# Reshaping a nanobody against a SocA-like Panacea domain

The surface this nanobody covers is made largely of loops, with a short stretch of helix, and mixes exposed aromatic rings with polar and basic side chains. It belongs to an antitoxin SocA-like Panacea domain-containing protein.

Target sequence: MTTITDVAAYILQNNGTMSTMKLEKLCFYSQAQSLSKRGVPLFDEDFQAWRNGPVSPALFNLHRHLFLIHAGELDQFLPDGTPRLTDEEKTIIDVVCGQLASKTGNQLSERTHAEAPWRDARAGLSPADPCNRTIGKDSIARFYTANPVVR

Starting nanobody: EVQLVESGGRLVRTGGSLRLSCAASGFTSGPDSMGWFRQAPGKEREVVAAITLSSGKTWHADSVKGRFTISRDNAKNTVYLQMNSLKPEDTAVYYCAAFYSDPESGYFTEYWGQGTQVTVSS

The predicted pose of the binder on its target:
């Protein structure tokens, strides 16, 4: 079963060193692409509606306190030291990264603030409030079906 | 609010040395890590070095390894980049960046300085 760690490691392998903020957002948009285009998730791990955009605690715990993360740094958490992905899953991720990997983590975070999945998960909260509410997969699928992740 | 102020960029000759400083202010508890990036004209911004402030663990890009050293002074909330054996290809605007997270608040962001120009002449 593909995990967020497989996806993150693949993104790093193909896109190189990046900020941990950027990695989280590229994983989020890859999941959004899968949910909207295929009707199935890339992985089961959820994202939470943190103050500065979607973050997956499962992935965050692997890069906690790191500003940068490099290709190969997540491989120790993979069964054979390599990402386990199908060609279809790789295509989903490559399409997203092809358009979004040139953006900064802050730019991607700001985009998520304008989109319903993050915004609705924070209903009733001020922008400064802490939040660890899950962003539902159904909410992600619905929004990005109507508002494609990439053009 | 949070500010990162770089200083120390100037013109130096090939083979020379230079130290950049980045002072961080406005953090309640300080950032988790800091780093130096550079951008030459017509090129994408690239990471040069980073340091995790809690552990002191450092990382340097292969292109600068053995020549550049990132270090910190936690009492001053300042990081440094010591640049030795400078080459013309090191010419760039150098940016300081800081990473801050608070998992209990669900908060995770990057801050950037304005940049300082380093020019290495033949």
């Amino acid at each position: 079963m593909t995990t967020i760690t497989d996806v993150a490691a693949y993104i790093l392998q193909n896109n190189g060193t990046m900020s941990t903020m950027k990695l989280e957002k590229l994983c989020f948009y890859s999941q959004a692409q899968s949910l909207s285009k295929r009707g199935v998730p890339l992985f089961d791990e959820d994202f939470q509606a943190w103050r500065n955009g979607p973050v997956s605690p499962a992935l965050f715990n692997l890069h906690r306190h790191l500003f940068l993360i490099h290709a190969g740094e997540l491989d120790q958490f993979l069964p054979d030291g390599t990402p386990r992905l199908t060609d279809e899953e790789k295509t989903i991720i490559d399409v997203v990264c092809g358009q979004l990997a040139s953006k900064t983590g802050n730019q991607l975070s700001e985009r998520t603030h304008a989109e319903a999945p993050w915004r609705d998960a924070r209903a009733g909260l001020s922008p400064a409030d802490p939040c660890n509410r899950t962003i539902g997969k159904d909410s992600i699928a619905r929004f990005y079906t109507a508002n494609p992740v990439v053009r | 609010e949070v500010q990162l102020v770089e200083s120390g960029g100037r013109l130096v000759r090939t083979g020379g040395s230079l130290r950049l400083s980045c002072a961080a202010s406005g953090f309640t508890s300080g950032p988790d890590s800091m780093g130096w990036f550079r951008q030459a004209p017509g090129k994408e911004r690239e990471v040069v070095a980073a340091i995790t402030l809690s552990s002191g663990k450092t990382w340097h890009a292969d292109s600068v390894k053995g020549r550049f050293t990132i270090s910190r002074d936690n009492a001053k909330n300042t990081v440094y980049l010591q640049m030795n054996s400078l080459k013309p290809e090191d010419t760039a605007v150098y940016y300081c960046a800081a990473f801050y997270s608070d998992p209990e608040s669900g908060y995770f962001t990057e801050y950037w300085g304005q940049g300082t120009q380093v020019t290495v002449s033949s």

Numbering runs sequentially along each chain and follows no antibody scheme. All structures and binding effects here are computed, not measured.

At the start, binder F37, A97 and F99 gather around target F67, while binder V47, A50 and W59 cover target L68. CDR1 meets target H65, and CDR3 reaches across to target W50, R51, N52 and F60. Each mutant adds a pair of substitutions to the best design so far.

## CDR3 and the surface around target W50 and F60

It would seem that F108→H with E110→S leaves predicted affinity lower. Binder F108 originally nestles among target residues including M21, W50, V55 and F60, and binder E110 hydrogen-bonds to target S19. A more polar ring and a shorter side chain could loosen those contacts, but the mutant cannot be placed reliably enough to tell.

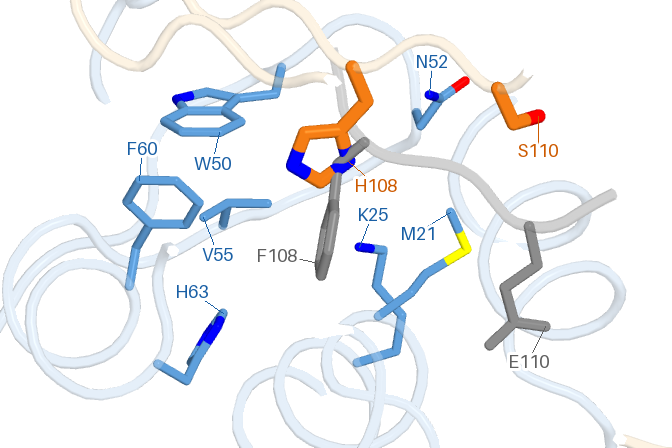
F108→H and E110→S near target M21, W50 and F60, with old side chains gray, new ones orange and target residues blue. Throughout, dashed lines are the polar contacts of just the one model drawn; the text goes by what most predictions agree on, which may be fewer bonds.

The S105→R, T109→N mutant is predicted to bind about as well as the starting design, which is retained. Binder S105 only grazes target P130 and C131, whereas arginine rests on the proline and makes a backbone hydrogen bond with C131. Asparagine, small and polar like threonine, keeps the contact with target N52. Lost packing against target L66 and E24 may offset any gain.

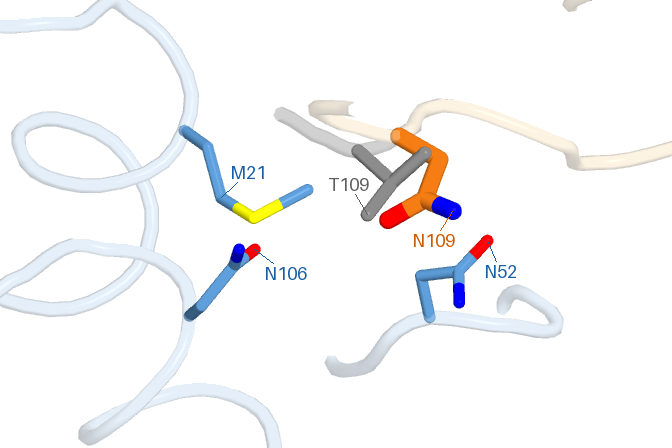
T109→N beside target M21, N52 and N106.

With E104→K and T109→F, computed binding comes out weaker than for the starting design. One reverses a charge near target P130, and the other puts a large ring where threonine lay against target N52. No dependable pose emerges to show which matters.

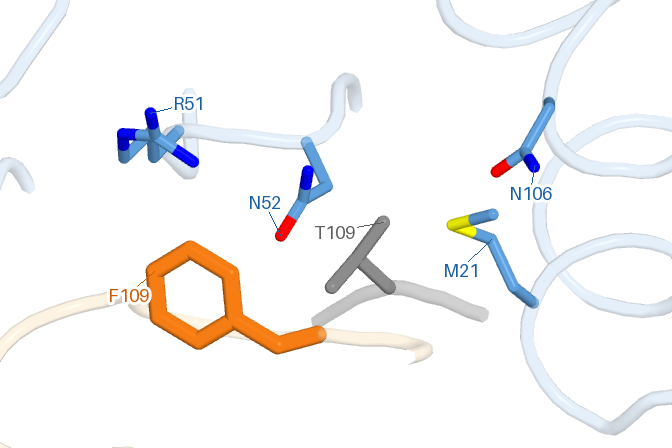
T109→F beside target M21, R51, N52 and N106.

T52→V in CDR2 and P103→Y in CDR3 are expected to make the nanobody bind worse. Binder T52 has no steady contact, but P103 lies against target F60 and R64. Losing proline may disturb both that fit and the loop's shape, although the mutant's position is uncertain.

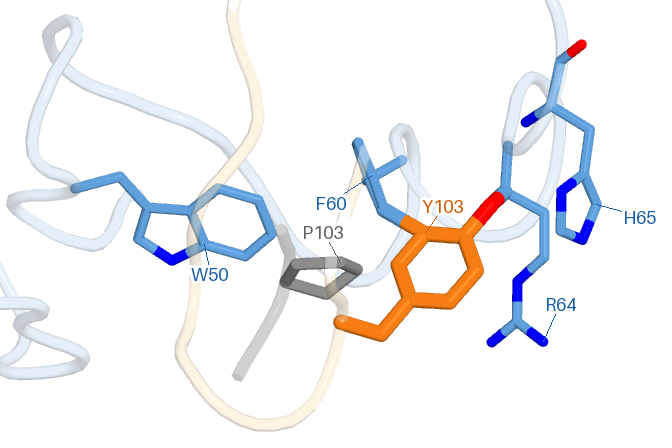
P103→Y among target W50, F60, R64 and H65.

The model says P103→F with F108→R weakens the interface. Both original residues touch target F60, so added bulk and positive charge arrive on the same patch. Without a trustworthy pose, the cause remains open.

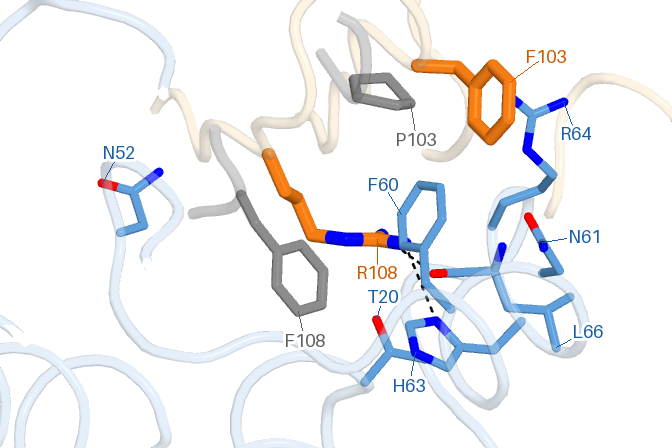
P103→F and F108→R near target N52, F60, H63 and R64.

## CDR1 and CDR3 on either side of target F67

The S33→F, F108→Y mutant is one to drop, with far weaker predicted binding. Phenylalanine lacks the hydroxyl that binder S33 offers to the backbone of target F67, while tyrosine adds one in largely nonpolar surroundings. Either might spoil the fit, and the model settles on no clear arrangement.

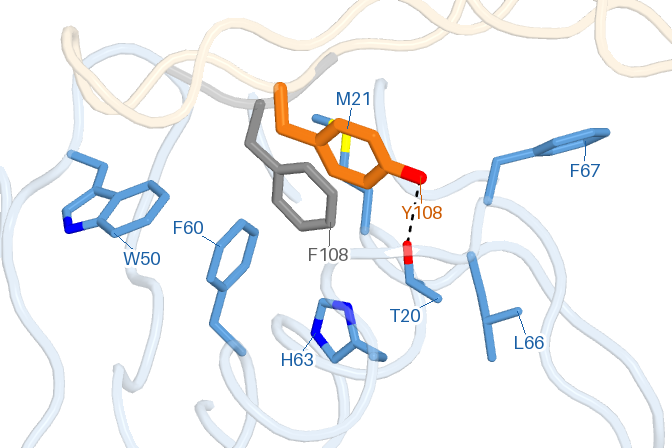
F108→Y among target T20, M21, W50, F60 and H63.

D32→Y with G35→E would seem to leave predicted affinity far lower. Binder D32 hydrogen-bonds to target H65, and G35 sits just within reach of target F67. The mutant has no reliable pose, but a charged side chain plausibly fits poorly beside that ring.

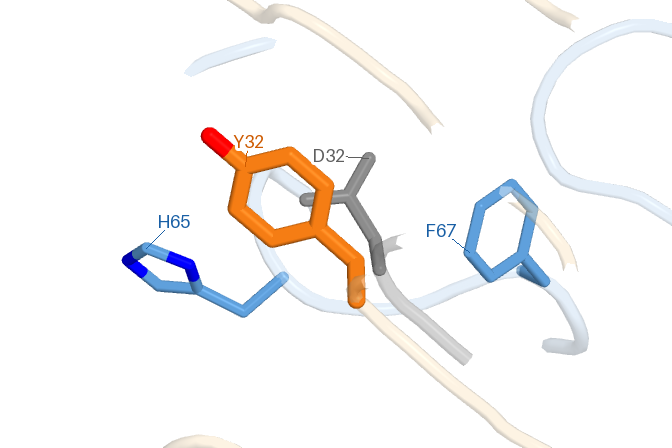
D32→Y beside target H65 and F67.

The F108→E, E110→N mutant is about level with the starting design in predicted binding and is not carried forward. Glutamate gives up most of the ring's packing, touching target W50 and N52 and bonding to the latter through its backbone. Binder position 110 lets go of target S19, M21, F67 and N106. New contacts may compensate, including a salt bridge from binder K57 to target E73. Despite its many neighbours, binder F108 appears replaceable.

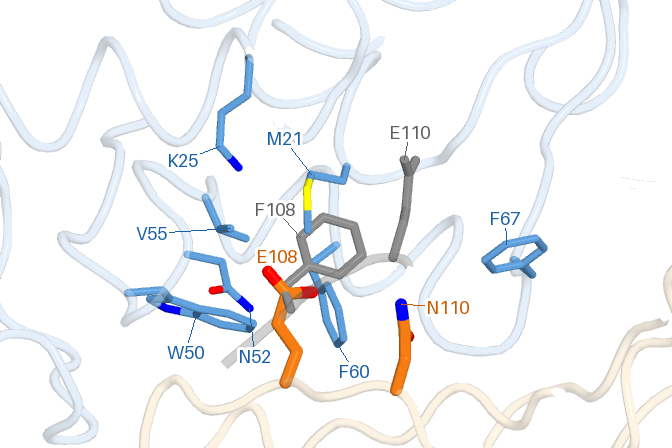
F108→E and E110→N near target M21, W50, N52, F60 and F67.

## The target loop from H65 to F67 and its surroundings

With T52→N and F99→L, predicted binding comes out far stronger, and this mutant becomes the best design so far. Leucine keeps hold of target F67 but releases H65 and L66, which the new asparagine lightly brushes. Binder S33 now packs against target F67 and moves its hydrogen bond to the backbone of target H65, while binder W59 loses its bond to target H70. A smaller hydrophobic side chain at 99 may let the target loop settle more comfortably, though either substitution could be responsible.

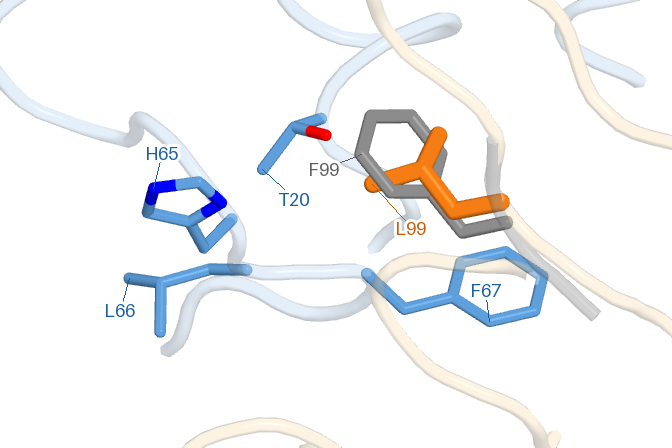
F99→L beside target T20, H65, L66 and F67.

Adding S33→D and S105→F is expected to make this design bind far worse. Aspartate touches target L66 and F67, and its hydrogen bond goes to the backbone of F67 instead of H65. Phenylalanine rests on target P130 and makes a backbone bond with C131. These contacts look respectable, but stripping water from a charge beside nonpolar residues may cost more than they return.

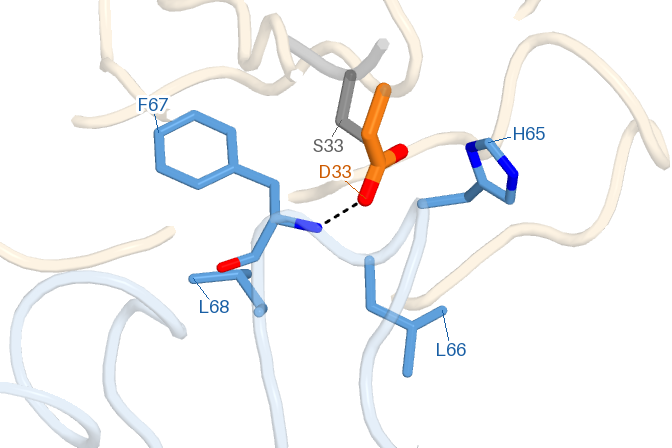
S33→D beside target H65, L66, F67 and L68.

According to the model, S105→R with T109→F greatly weakens the interface. Binder position 105 still only skims target P130 and C131, and 109 still lies against target N52. The contacts do not explain the loss.

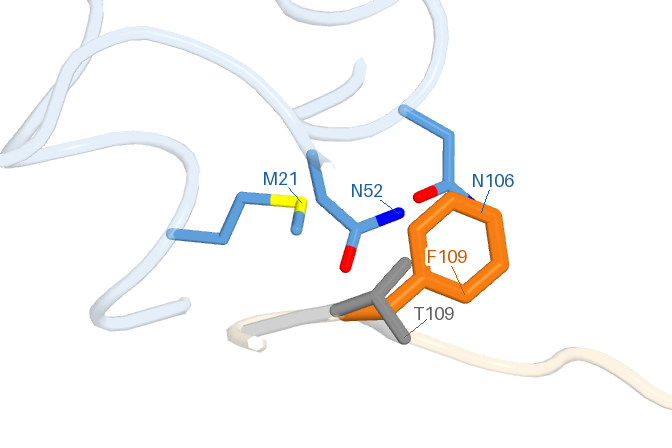
T109→F beside target M21, N52 and N106.

The L99→Y, Y107→T mutant is set aside, as it is predicted to bind far worse. Tyrosine at 99 still meets target F67, but binder S33 loses its bond to the backbone of target H65, perhaps because the larger ring displaces that loop. Threonine at 107 trades packing against target R51 for a hydrogen bond, and binder T109 gains one to target N52, apparently without making up the difference.

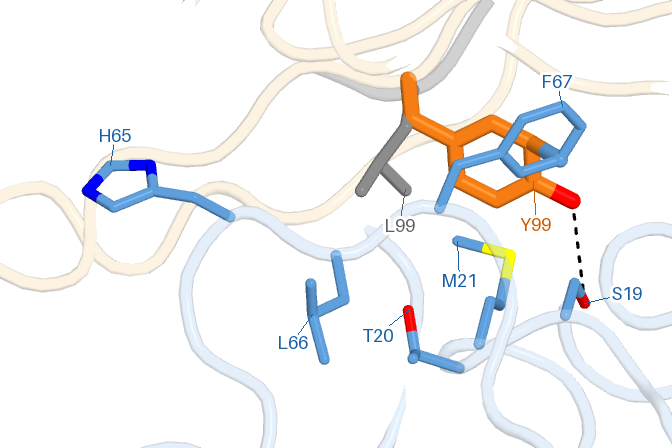
L99→Y near target S19, M21, H65, L66 and F67.

It appears that A98→E with L99→Y leaves computed affinity far lower. Binder A98 lies at the fringe of target F67, and L99 directly against it. Charge and bulk may both be unwelcome here, though the mutant yields no convincing pose.

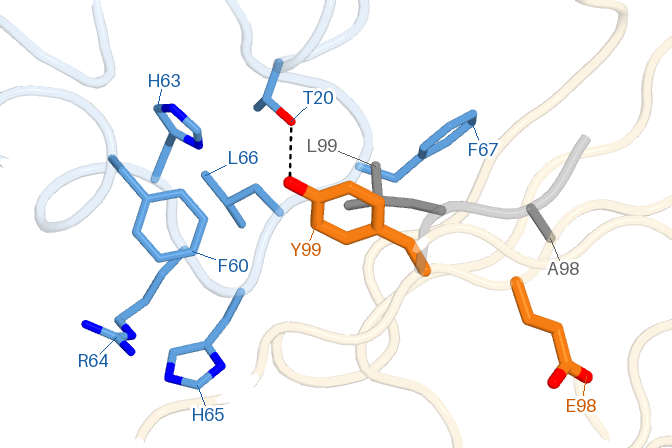
A98→E and L99→Y near target F60, H65, L66 and F67.

## From target W50 and P130 across to CDR1

The Y107→I, F108→N mutant is a weaker predicted binder than the best design so far. Isoleucine retains target R51 and also reaches P130. Asparagine keeps target W50 and a backbone bond to target N52 but loses T20, M21, V55, F60 and H63. Hydrogen bonds gained elsewhere may be too little to repay that packing.

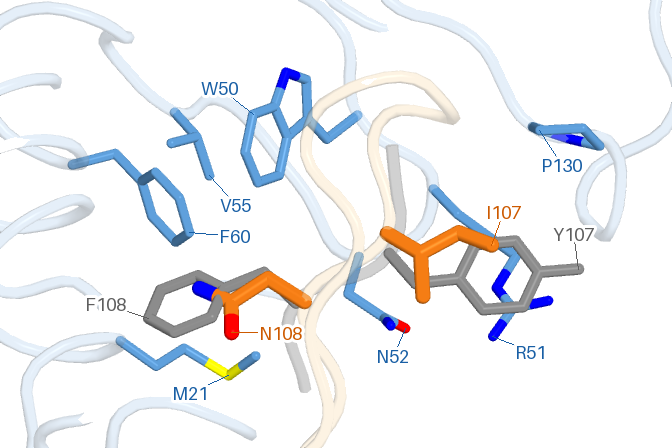
Y107→I and F108→N near target W50, R51, N52, F60 and P130.

With S33→A and F108→E, modelled binding comes out stronger, and both join N52 and L99 in the best design so far. Alanine packs against target H65 where serine hydrogen-bonded to its backbone. Glutamate keeps only target W50 and F60, presumably through the nonpolar stem of its side chain.

The whole pose also shifts. Binder D32 exchanges its hydrogen bond to target H65 for a salt bridge with target R64, binder A50 reaches target F67, and binder G106 loses its backbone bond with target R51. The gain may come from this reseating, and neither substitution can claim it alone.

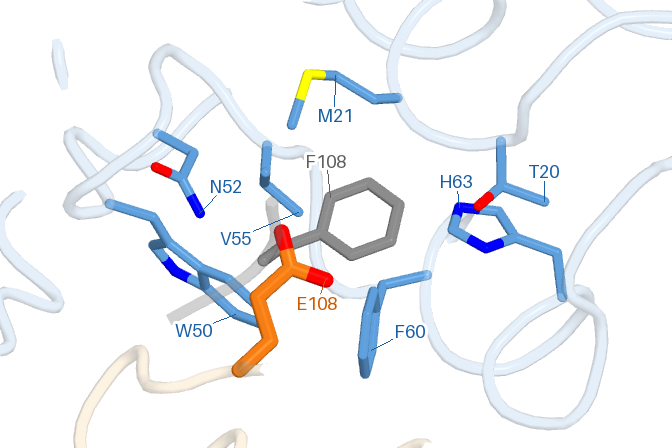
F108→E among target M21, W50, N52, V55 and F60.

L99→F with S105→D is predicted to make the updated design bind far worse. Phenylalanine touches target L66 and F67 just as leucine does in this pose, while aspartate loses the backbone bond that serine now makes with target C131. Target R64 loses its packing with binder D32 and its hydrogen bond with binder S101, and binder A50 parts from target F67. Restoring the ring may push the interface out of register, though the new charge could also contribute.

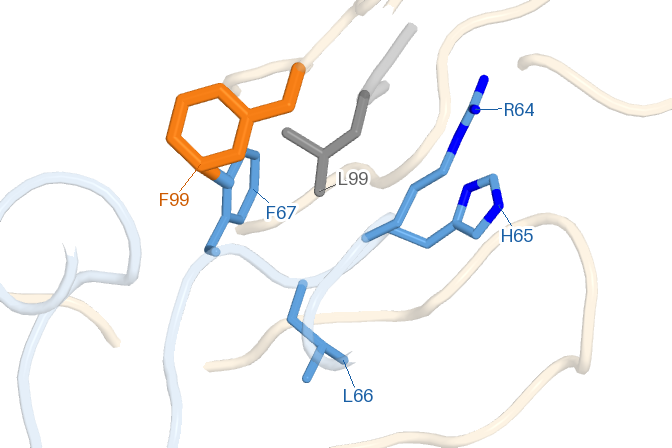
L99→F beside target R64, H65, L66 and F67.

The model indicates that G35→F with Y107→L greatly weakens the interface. Binder Y107 rests on target P130 before the change, and G35 lies close to target F67. Replacing glycine with a ring probably crowds that site, but there is no reliable pose to confirm it.

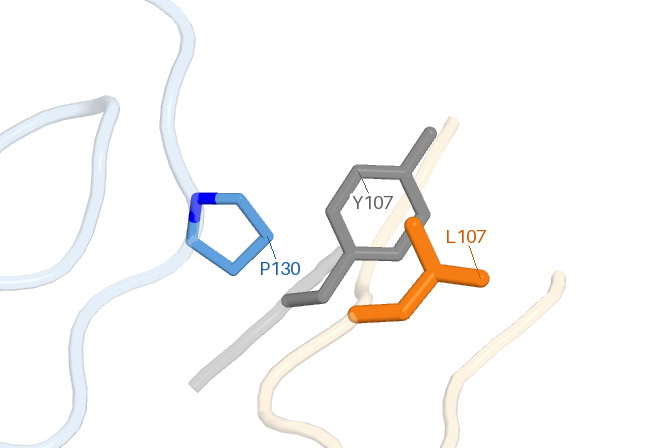
Y107→L near target P130, with the mutant laid onto the earlier design's pose.

## The interface as a whole

The best design overall carries S33→A, T52→N, F99→L and F108→E. It is predicted to bind far better than the starting nanobody, with a confidently modelled interface.

Final nanobody: EVQLVESGGRLVRTGGSLRLSCAASGFTSGPDAMGWFRQAPGKEREVVAAINLSSGKTWHADSVKGRFTISRDNAKNTVYLQMNSLKPEDTAVYYCAALYSDPESGYETEYWGQGTQVTVSS

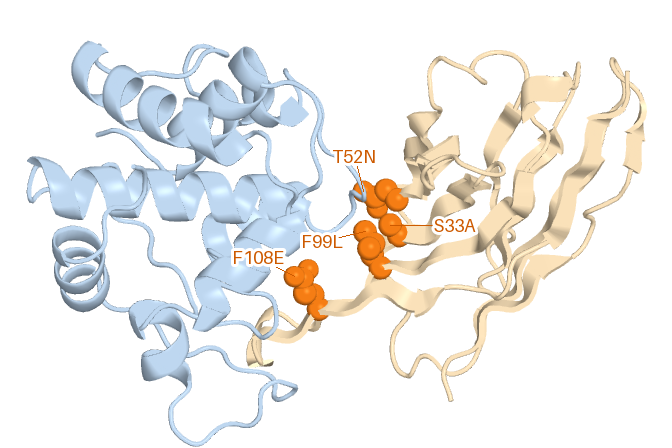
The final complex, with the target pale blue, the binder pale orange and side chains that differ from the start as orange spheres.

The predictions favor a snug nonpolar cradle for target F67, built from binder F37, A50, A97 and L99, with binder V47 and W59 covering target L68 and H70. Compact side chains at binder 33 and 52 meet target H65, and binder D32 and S101 give target R64 an acidic partner and a hydrogen bond. In CDR3, P103 and E108 cover target W50 and F60, Y107 rests on target P130, and the backbone at 104 and 105 bonds to target N132 and C131.

Because the substitutions come in pairs, advice on single binder positions is an inference. The predictions favor leucine over an aromatic ring at 99, glycine at 35, proline at 103, tyrosine at 107 and a small polar residue at 109. They argue against bulk or negative charge at 33 and against glutamate at 98. At 108, glutamate is the only tested replacement for phenylalanine found in mutants that hold or improve predicted binding.